# Side-chain changes in an antibody Fv directed at a DUF3127 domain-containing protein

The binder covered a patch of strands and adjoining loops on a DUF3127 domain-containing protein from unclassified Bacteroidales. Valine, leucine and isoleucine side chains lay there among charged and polar ones. All structures and binding outcomes described here were computed, with no affinity measurements behind them.

Target sequence: MEIIGKIVVVLPVQTGANKSGKAWSKQVYVLEETDARYPQKVVFELFGEQRIKDADLHIDEVVKLYFSIDGSEYNGKWYSKNNGFRVEKQ

Starting Fv: VH: EVQLLESGGGLVQPGGSLRLSCAASGFTEYLLYMAWVRQAPGKGLEWVSRIDTNNGRTHYADSVKGRFTISRDNSKNTLYLQMNSLRAEDTAVYYCAGKQVFPLVGGLLQLIPEMDHWGQGTLVTVSS VL: DIQMTQSPSSLSASVGDRVTITCRASQSISSFLAWYQQKPGKAPKLLIYKASNLQTGVPSRFSGSGSGTEFSLTISGLQPDDFATYYCQQRFSSSSTFGQGTKVEIK

The prefixes H: and L: mark the binder's heavy and light chains, and unprefixed residues belong to the target. Numbering runs sequentially along each chain and follows no antibody scheme. Each trial was built on and compared with the current lead, initially the starting Fv.

## Trial 1: H:p.Asn55Asp

H:Asn55, in CDR-H2, formed a hydrogen bond with His58 in a target loop. With aspartate in its place, predicted affinity rose, and the variant became the current lead. The hydrogen bond remained, and nearby H:Asp52 gained packing against Ile59. A carboxylate may be a stronger acceptor for the histidine than an amide of similar size.

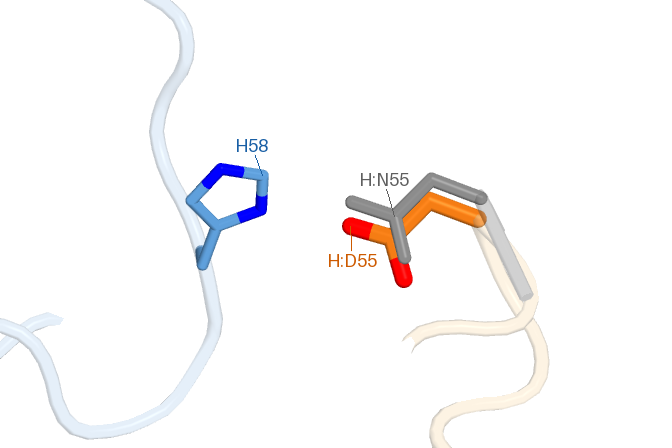
H:p.Asn55Asp beside His58, with the old side chain in gray, the new one in orange and the target in blue. These views use one predicted model apiece and draw its polar contacts as dashes; the discussion ignores those that don't recur across predictions.

## Trial 2: H:p.Arg50Tyr + L:p.Phe32Arg

H:Arg50, in CDR-H2, made a salt bridge with Asp60, while L:Phe32, in CDR-L1, rested against Lys6, Val8 and Glu32. Predicted affinity fell sharply, and the pair was discarded. The complex could not be modelled reliably. Tyrosine lacks the charge to pair with Asp60, and arginine may suit Lys6 and Val8 poorly, but this trial could not separate the effects.

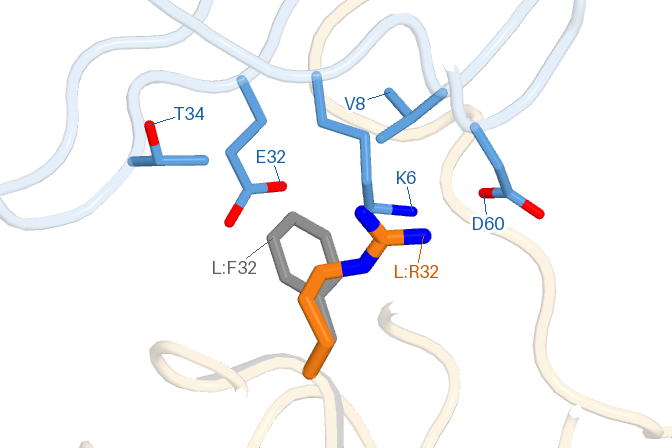
L:p.Phe32Arg laid onto the earlier pose, near Lys6, Val8 and Glu32.

## Trial 3: H:p.Arg57Tyr

H:Arg57, in CDR-H2, packed against and hydrogen-bonded to His58, and formed a salt bridge with Glu61. Tyrosine left predicted affinity about level and was not adopted. The ring kept only the His58 packing. H:Arg50 gained a hydrogen bond to the Ile59 backbone, and H:Tyr30 lost its packing with Pro12. The polar contacts of H:Arg57 were apparently dispensable or compensated.

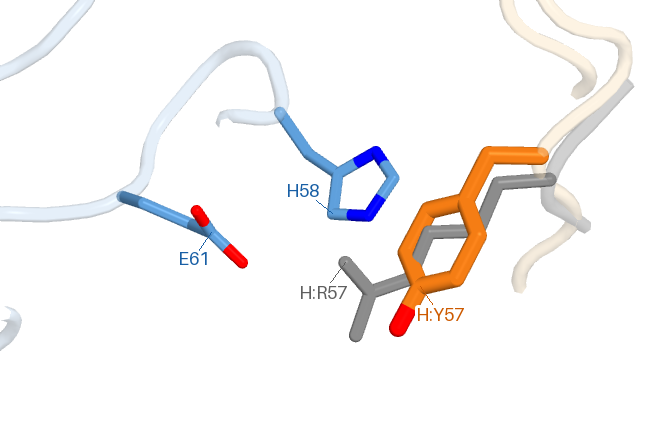
H:p.Arg57Tyr with His58 and Glu61.

## Trial 4: L:p.Ser94Lys

L:Ser94, in CDR-L3, only grazed Asp60. Lysine lowered predicted affinity, so serine stayed. The longer side chain brushed Ile59, Asp60 and Glu61 without forming a salt bridge, while L:Lys50 gained packing against Glu32. The lysine may have added bulk and a desolvation cost without a charge pair to repay them.

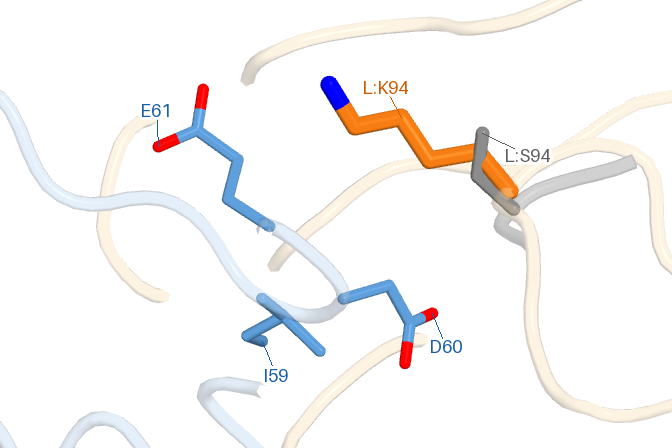
L:p.Ser94Lys near Ile59, Asp60 and Glu61.

## Trial 5: H:p.Leu32Pro

H:Leu32, in CDR-H1, lay against Val9 and Ile59. A large fall in predicted affinity ruled out the proline. It made only glancing contact with Val8 and Ile59. Packing of H:Tyr30 with Pro12 and of H:Asp52 with Ile59 disappeared, although L:Lys50 gained packing with Glu32. Proline probably lacked the reach to cover this hydrophobic spot and may also have distorted the loop.

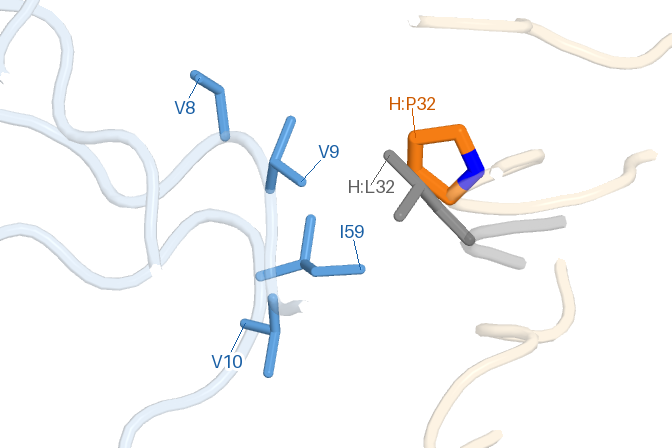
H:p.Leu32Pro with Val8, Val9, Val10 and Ile59.

## Trial 6: H:p.Arg50Gly

This change removed the side chain that paired with Asp60. Predicted affinity dropped steeply, and the current lead stood. No dependable binding geometry emerged. Loss of the salt bridge was a likely cause, though glycine could also have left a cavity or loosened the backbone.

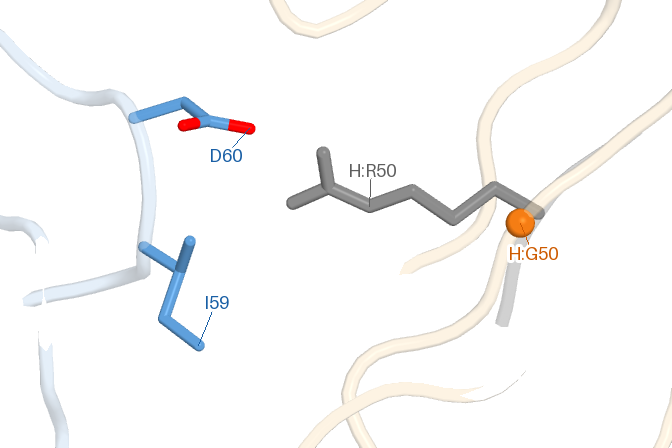
H:p.Arg50Gly with Ile59 and Asp60.

## Trial 7: L:p.Phe32Ile

Isoleucine replaced the aromatic ring that spanned Lys6, Val8 and Glu32. The variant was rejected after a large fall in predicted affinity. Its placement on the target was uncertain. Hydrophobicity alone seemed insufficient: a flat ring can cover a valine and the aliphatic stems of charged residues in a way that a shorter, β-branched side chain may not.

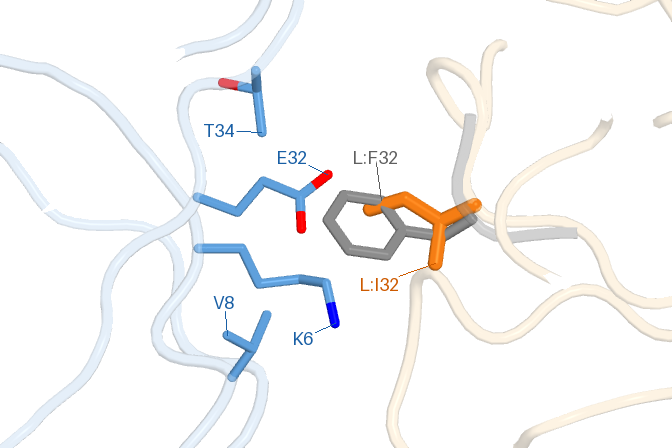
L:p.Phe32Ile superimposed on the earlier pose, near Lys6, Val8 and Glu32.

## Trial 8: H:p.Arg50Pro

Proline took the place of the arginine bridging to Asp60. Predicted affinity fell far below that of the current lead, which was retained. The model gave no trustworthy pose. Proline offers no positive charge and removes a backbone NH, so both charge pairing and local structure may have suffered.

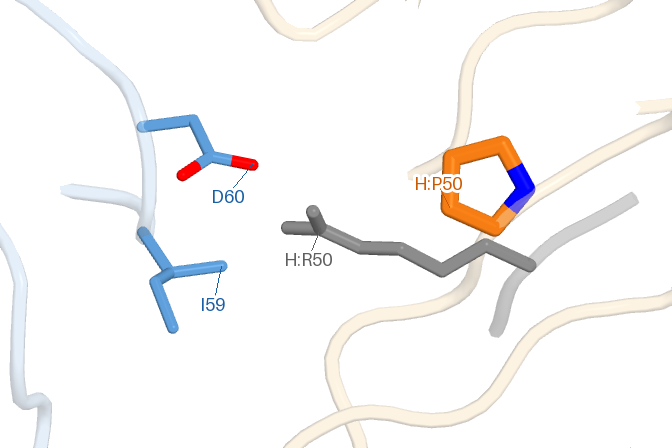
H:p.Arg50Pro with Ile59 and Asp60.

## Trial 9: H:p.Asp52Ile + L:p.Phe32Ile + L:p.Phe92Gln

H:Asp52 contacted Ile59, L:Phe32 covered Lys6, Val8 and Glu32, and L:Phe92, in CDR-L3, leaned on Lys6. Together the changes cut predicted affinity heavily, and none was kept. The complex was again poorly defined. L:p.Phe32Ile had done as much alone, so little could be inferred about the other two.

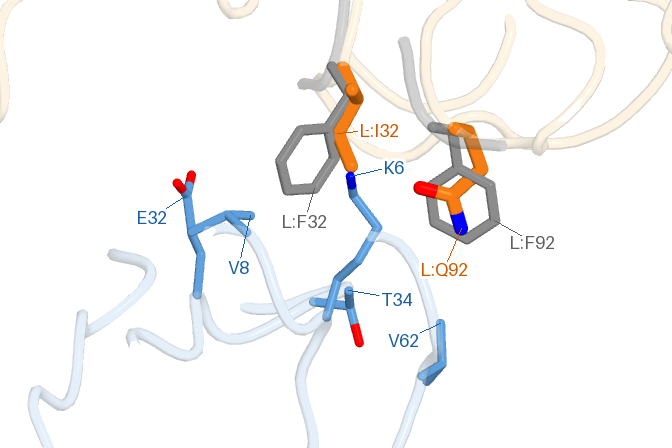
L:p.Phe32Ile + L:p.Phe92Gln laid onto the earlier pose, with Lys6, Val8, Glu32 and Val62.

## Trial 10: H:p.Arg57His

Histidine replaced the arginine that engaged His58 and Glu61. Predicted affinity was essentially unchanged, and arginine remained. Like tyrosine, histidine preserved only the packing with His58, while H:Arg50 gained a hydrogen bond to the Ile59 backbone. Both results suggested that a side chain able to lie against His58 was enough here.

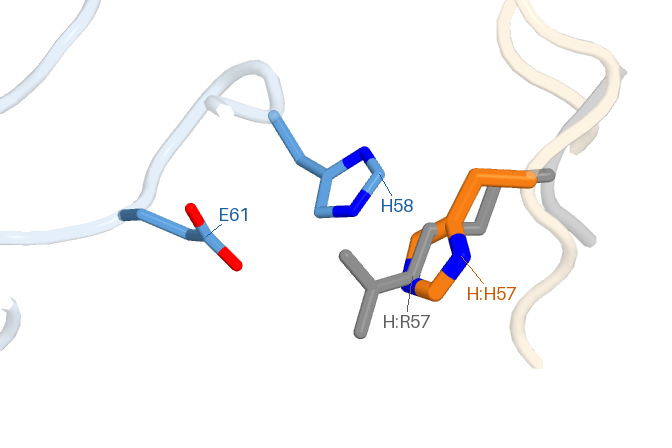
H:p.Arg57His with His58 and Glu61.

## Trial 11: H:p.Arg50Asn

The charged partner of Asp60 was exchanged for a small, neutral amide. The fall in predicted affinity was large, and the change was dropped. The binder could not be positioned with confidence. Asparagine can donate hydrogen bonds, but it probably lacked the reach and charge to stand in for arginine.

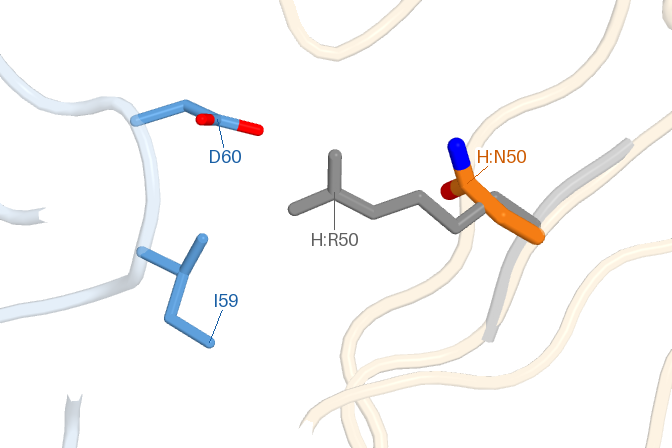
H:p.Arg50Asn with Ile59 and Asp60.

## Trial 12: H:p.Pro103Asn + L:p.Ser31Gly

Neither H:Pro103, in CDR-H3, nor L:Ser31, in CDR-L1, touched the target consistently. Predicted affinity rose, making this variant the current lead. The new residues also lacked stable contacts, but H:Phe102 gained packing with Leu11 as H:Tyr30 lost it with Pro12. Greater backbone freedom may have let the loops settle differently, although neither change could be credited individually.

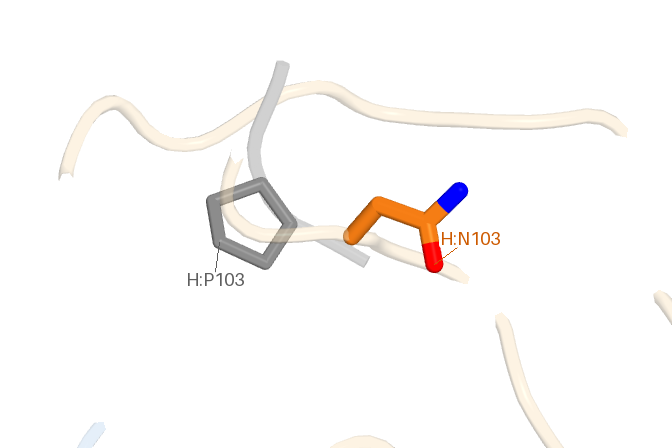
H:p.Pro103Asn, with no target residue close enough to be drawn.

## Trial 13: H:p.Val101Pro + H:p.Met115Lys + L:p.Ser95Pro

H:Val101, in CDR-H3, packed against Val9, whereas H:Met115 (CDR-H3) and L:Ser95 (CDR-L3) had no persistent target contact. The combination raised predicted affinity and was carried forward as the current lead. H:Pro101 only skimmed Val9, the other two still made no lasting contact, and L:Lys50 gained packing against Glu32. These contacts did not explain the rise. The prolines may have stiffened their loops favorably, but no change was tested alone.

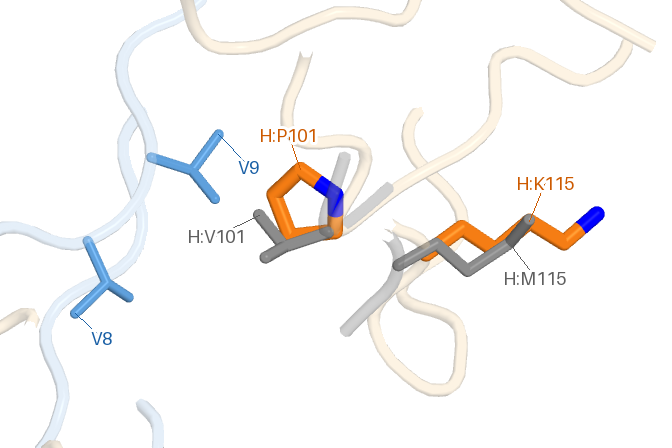
H:p.Val101Pro + H:p.Met115Lys with Val8 and Val9.

## Trial 14: H:p.Pro101Met

H:Pro101 had only slight contact with Val9. With methionine, predicted affinity fell, so proline was retained. Despite its length, methionine merely brushed Val8 and Val9. It may have given up proline's backbone constraint without gaining useful packing.

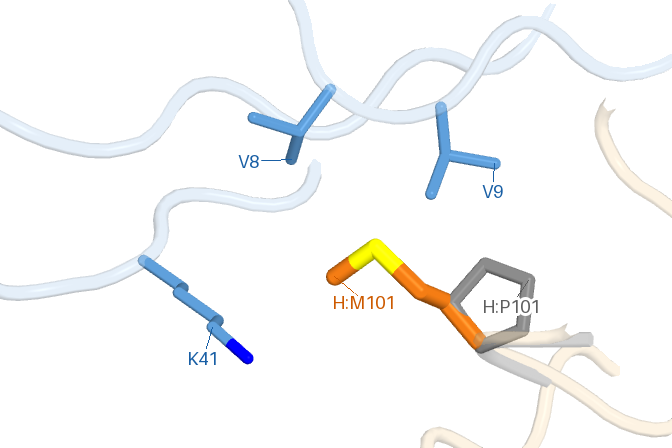
H:p.Pro101Met near Val8, Val9 and Lys41.

## Trial 15: H:p.Leu111Phe + L:p.Lys50Arg + L:p.Ser94Asn

H:Leu111, in CDR-H3, sat against Val30. L:Lys50, in CDR-L2, packed and formed a salt bridge with Glu32, close to the like-charged Lys41, and L:Ser94 grazed Asp60. Predicted affinity fell, leaving the current lead in place.

H:Phe111 reached Val43 as well as Val30, and H:Pro101 gained packing with Val9. L:Arg50 kept the Glu32 contacts without the close approach to Lys41, and L:Asn94 still grazed Asp60. These seemingly favorable contacts did not account for the fall, which could not be assigned to one change.

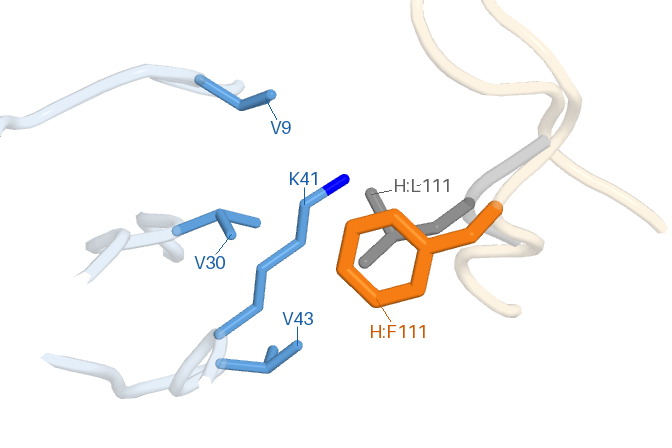
H:p.Leu111Phe with Val9, Val30, Lys41 and Val43.

## Trial 16: H:p.Arg50Leu

Leucine put a nonpolar side chain where arginine paired with Asp60. Predicted affinity fell markedly, and arginine was kept. H:Leu50 made no sustained target contact, although H:Pro101 gained packing with Val9. Every replacement tried here lacked a positive charge, pointing to the lost salt bridge as the likely common cause.

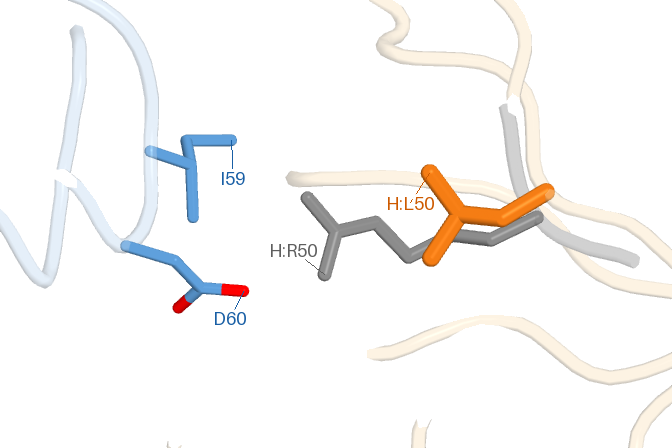
H:p.Arg50Leu with Ile59 and Asp60.

## Trial 17: L:p.Phe32Leu + L:p.Phe92Leu

L:Phe32 covered Lys6, Val8 and Glu32, while L:Phe92 packed against Lys6 and Val62 and hydrogen-bonded to Lys6 through the backbone. The paired leucines brought a steep fall in predicted affinity and were not adopted.

L:Leu32 packed only against Lys6, and L:Leu92 kept only the backbone hydrogen bond. L:Lys50 lost its packing with Glu32, while H:Arg57 regained a salt bridge to Glu61 that had lapsed in the current lead. Reduced coverage of the target probably drove the fall, though each ring's share was unresolved.

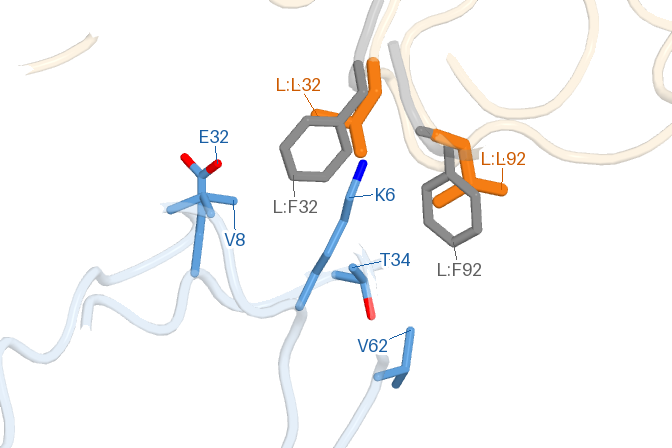
L:p.Phe32Leu + L:p.Phe92Leu with Lys6, Val8, Glu32 and Val62.

## Trial 18: H:p.Leu108Gln

H:Leu108, in CDR-H3, had touched Ser80 in the starting Fv but had no regular contact in the current lead. Predicted affinity held roughly steady, and the change was not taken up. Glutamine did not engage the target either, which probably explained the tolerance.

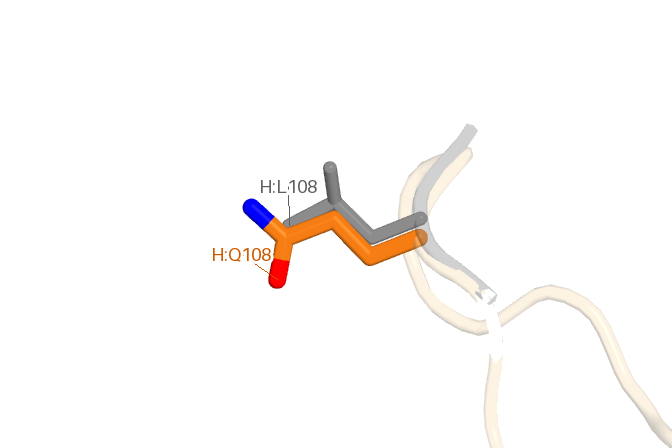
H:p.Leu108Gln, with no target residue near enough to be shown.

## The resulting design

The best design came from trial 13 and carried H:p.Asn55Asp + H:p.Val101Pro + H:p.Pro103Asn + H:p.Met115Lys + L:p.Ser31Gly + L:p.Ser95Pro. Its predicted affinity was far above that of the starting Fv, and its interface was modelled with confidence.

Final Fv: VH: EVQLLESGGGLVQPGGSLRLSCAASGFTEYLLYMAWVRQAPGKGLEWVSRIDTNDGRTHYADSVKGRFTISRDNSKNTLYLQMNSLRAEDTAVYYCAGKQPFNLVGGLLQLIPEKDHWGQGTLVTVSS VL: DIQMTQSPSSLSASVGDRVTITCRASQSISGFLAWYQQKPGKAPKLLIYKASNLQTGVPSRFSGSGSGTEFSLTISGLQPDDFATYYCQQRFSSPSTFGQGTKVEIK

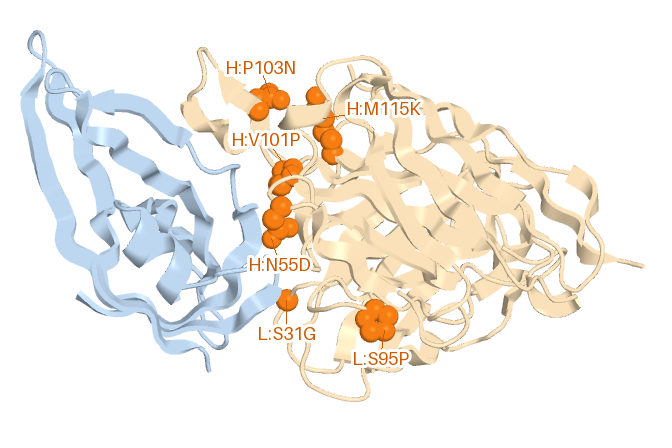
The final complex, with the target in pale blue, the binder in pale orange and side chains that differ from the start as orange spheres.

## What the predictions favored on this target

The predictions favored arginine at H:50 to pair with Asp60, an aromatic ring at L:32 across Lys6, Val8 and Glu32, and leucine at H:32 against Val9 and Ile59. Every variant altering one of these suffered a large fall in predicted affinity. Aspartate was preferred to asparagine at H:55, facing His58, whereas H:57 accepted arginine, tyrosine or histidine.

Around this core, H:Phe102, H:Leu109 and H:Leu111 covered Val9, Leu11, Val30 and Val43. L:Phe92 lay against Lys6 and Val62, and L:Lys50 paired with Glu32. These contacts appeared in the best model, but none was tested alone. Further gains came from combined loop changes with little direct contact, including proline at H:101, which was preferred to methionine.

The predictions argued against uncharged residues at H:50, smaller aliphatic side chains at L:32, proline at H:32, and lysine at L:94, where it approached acidic residues without pairing with them.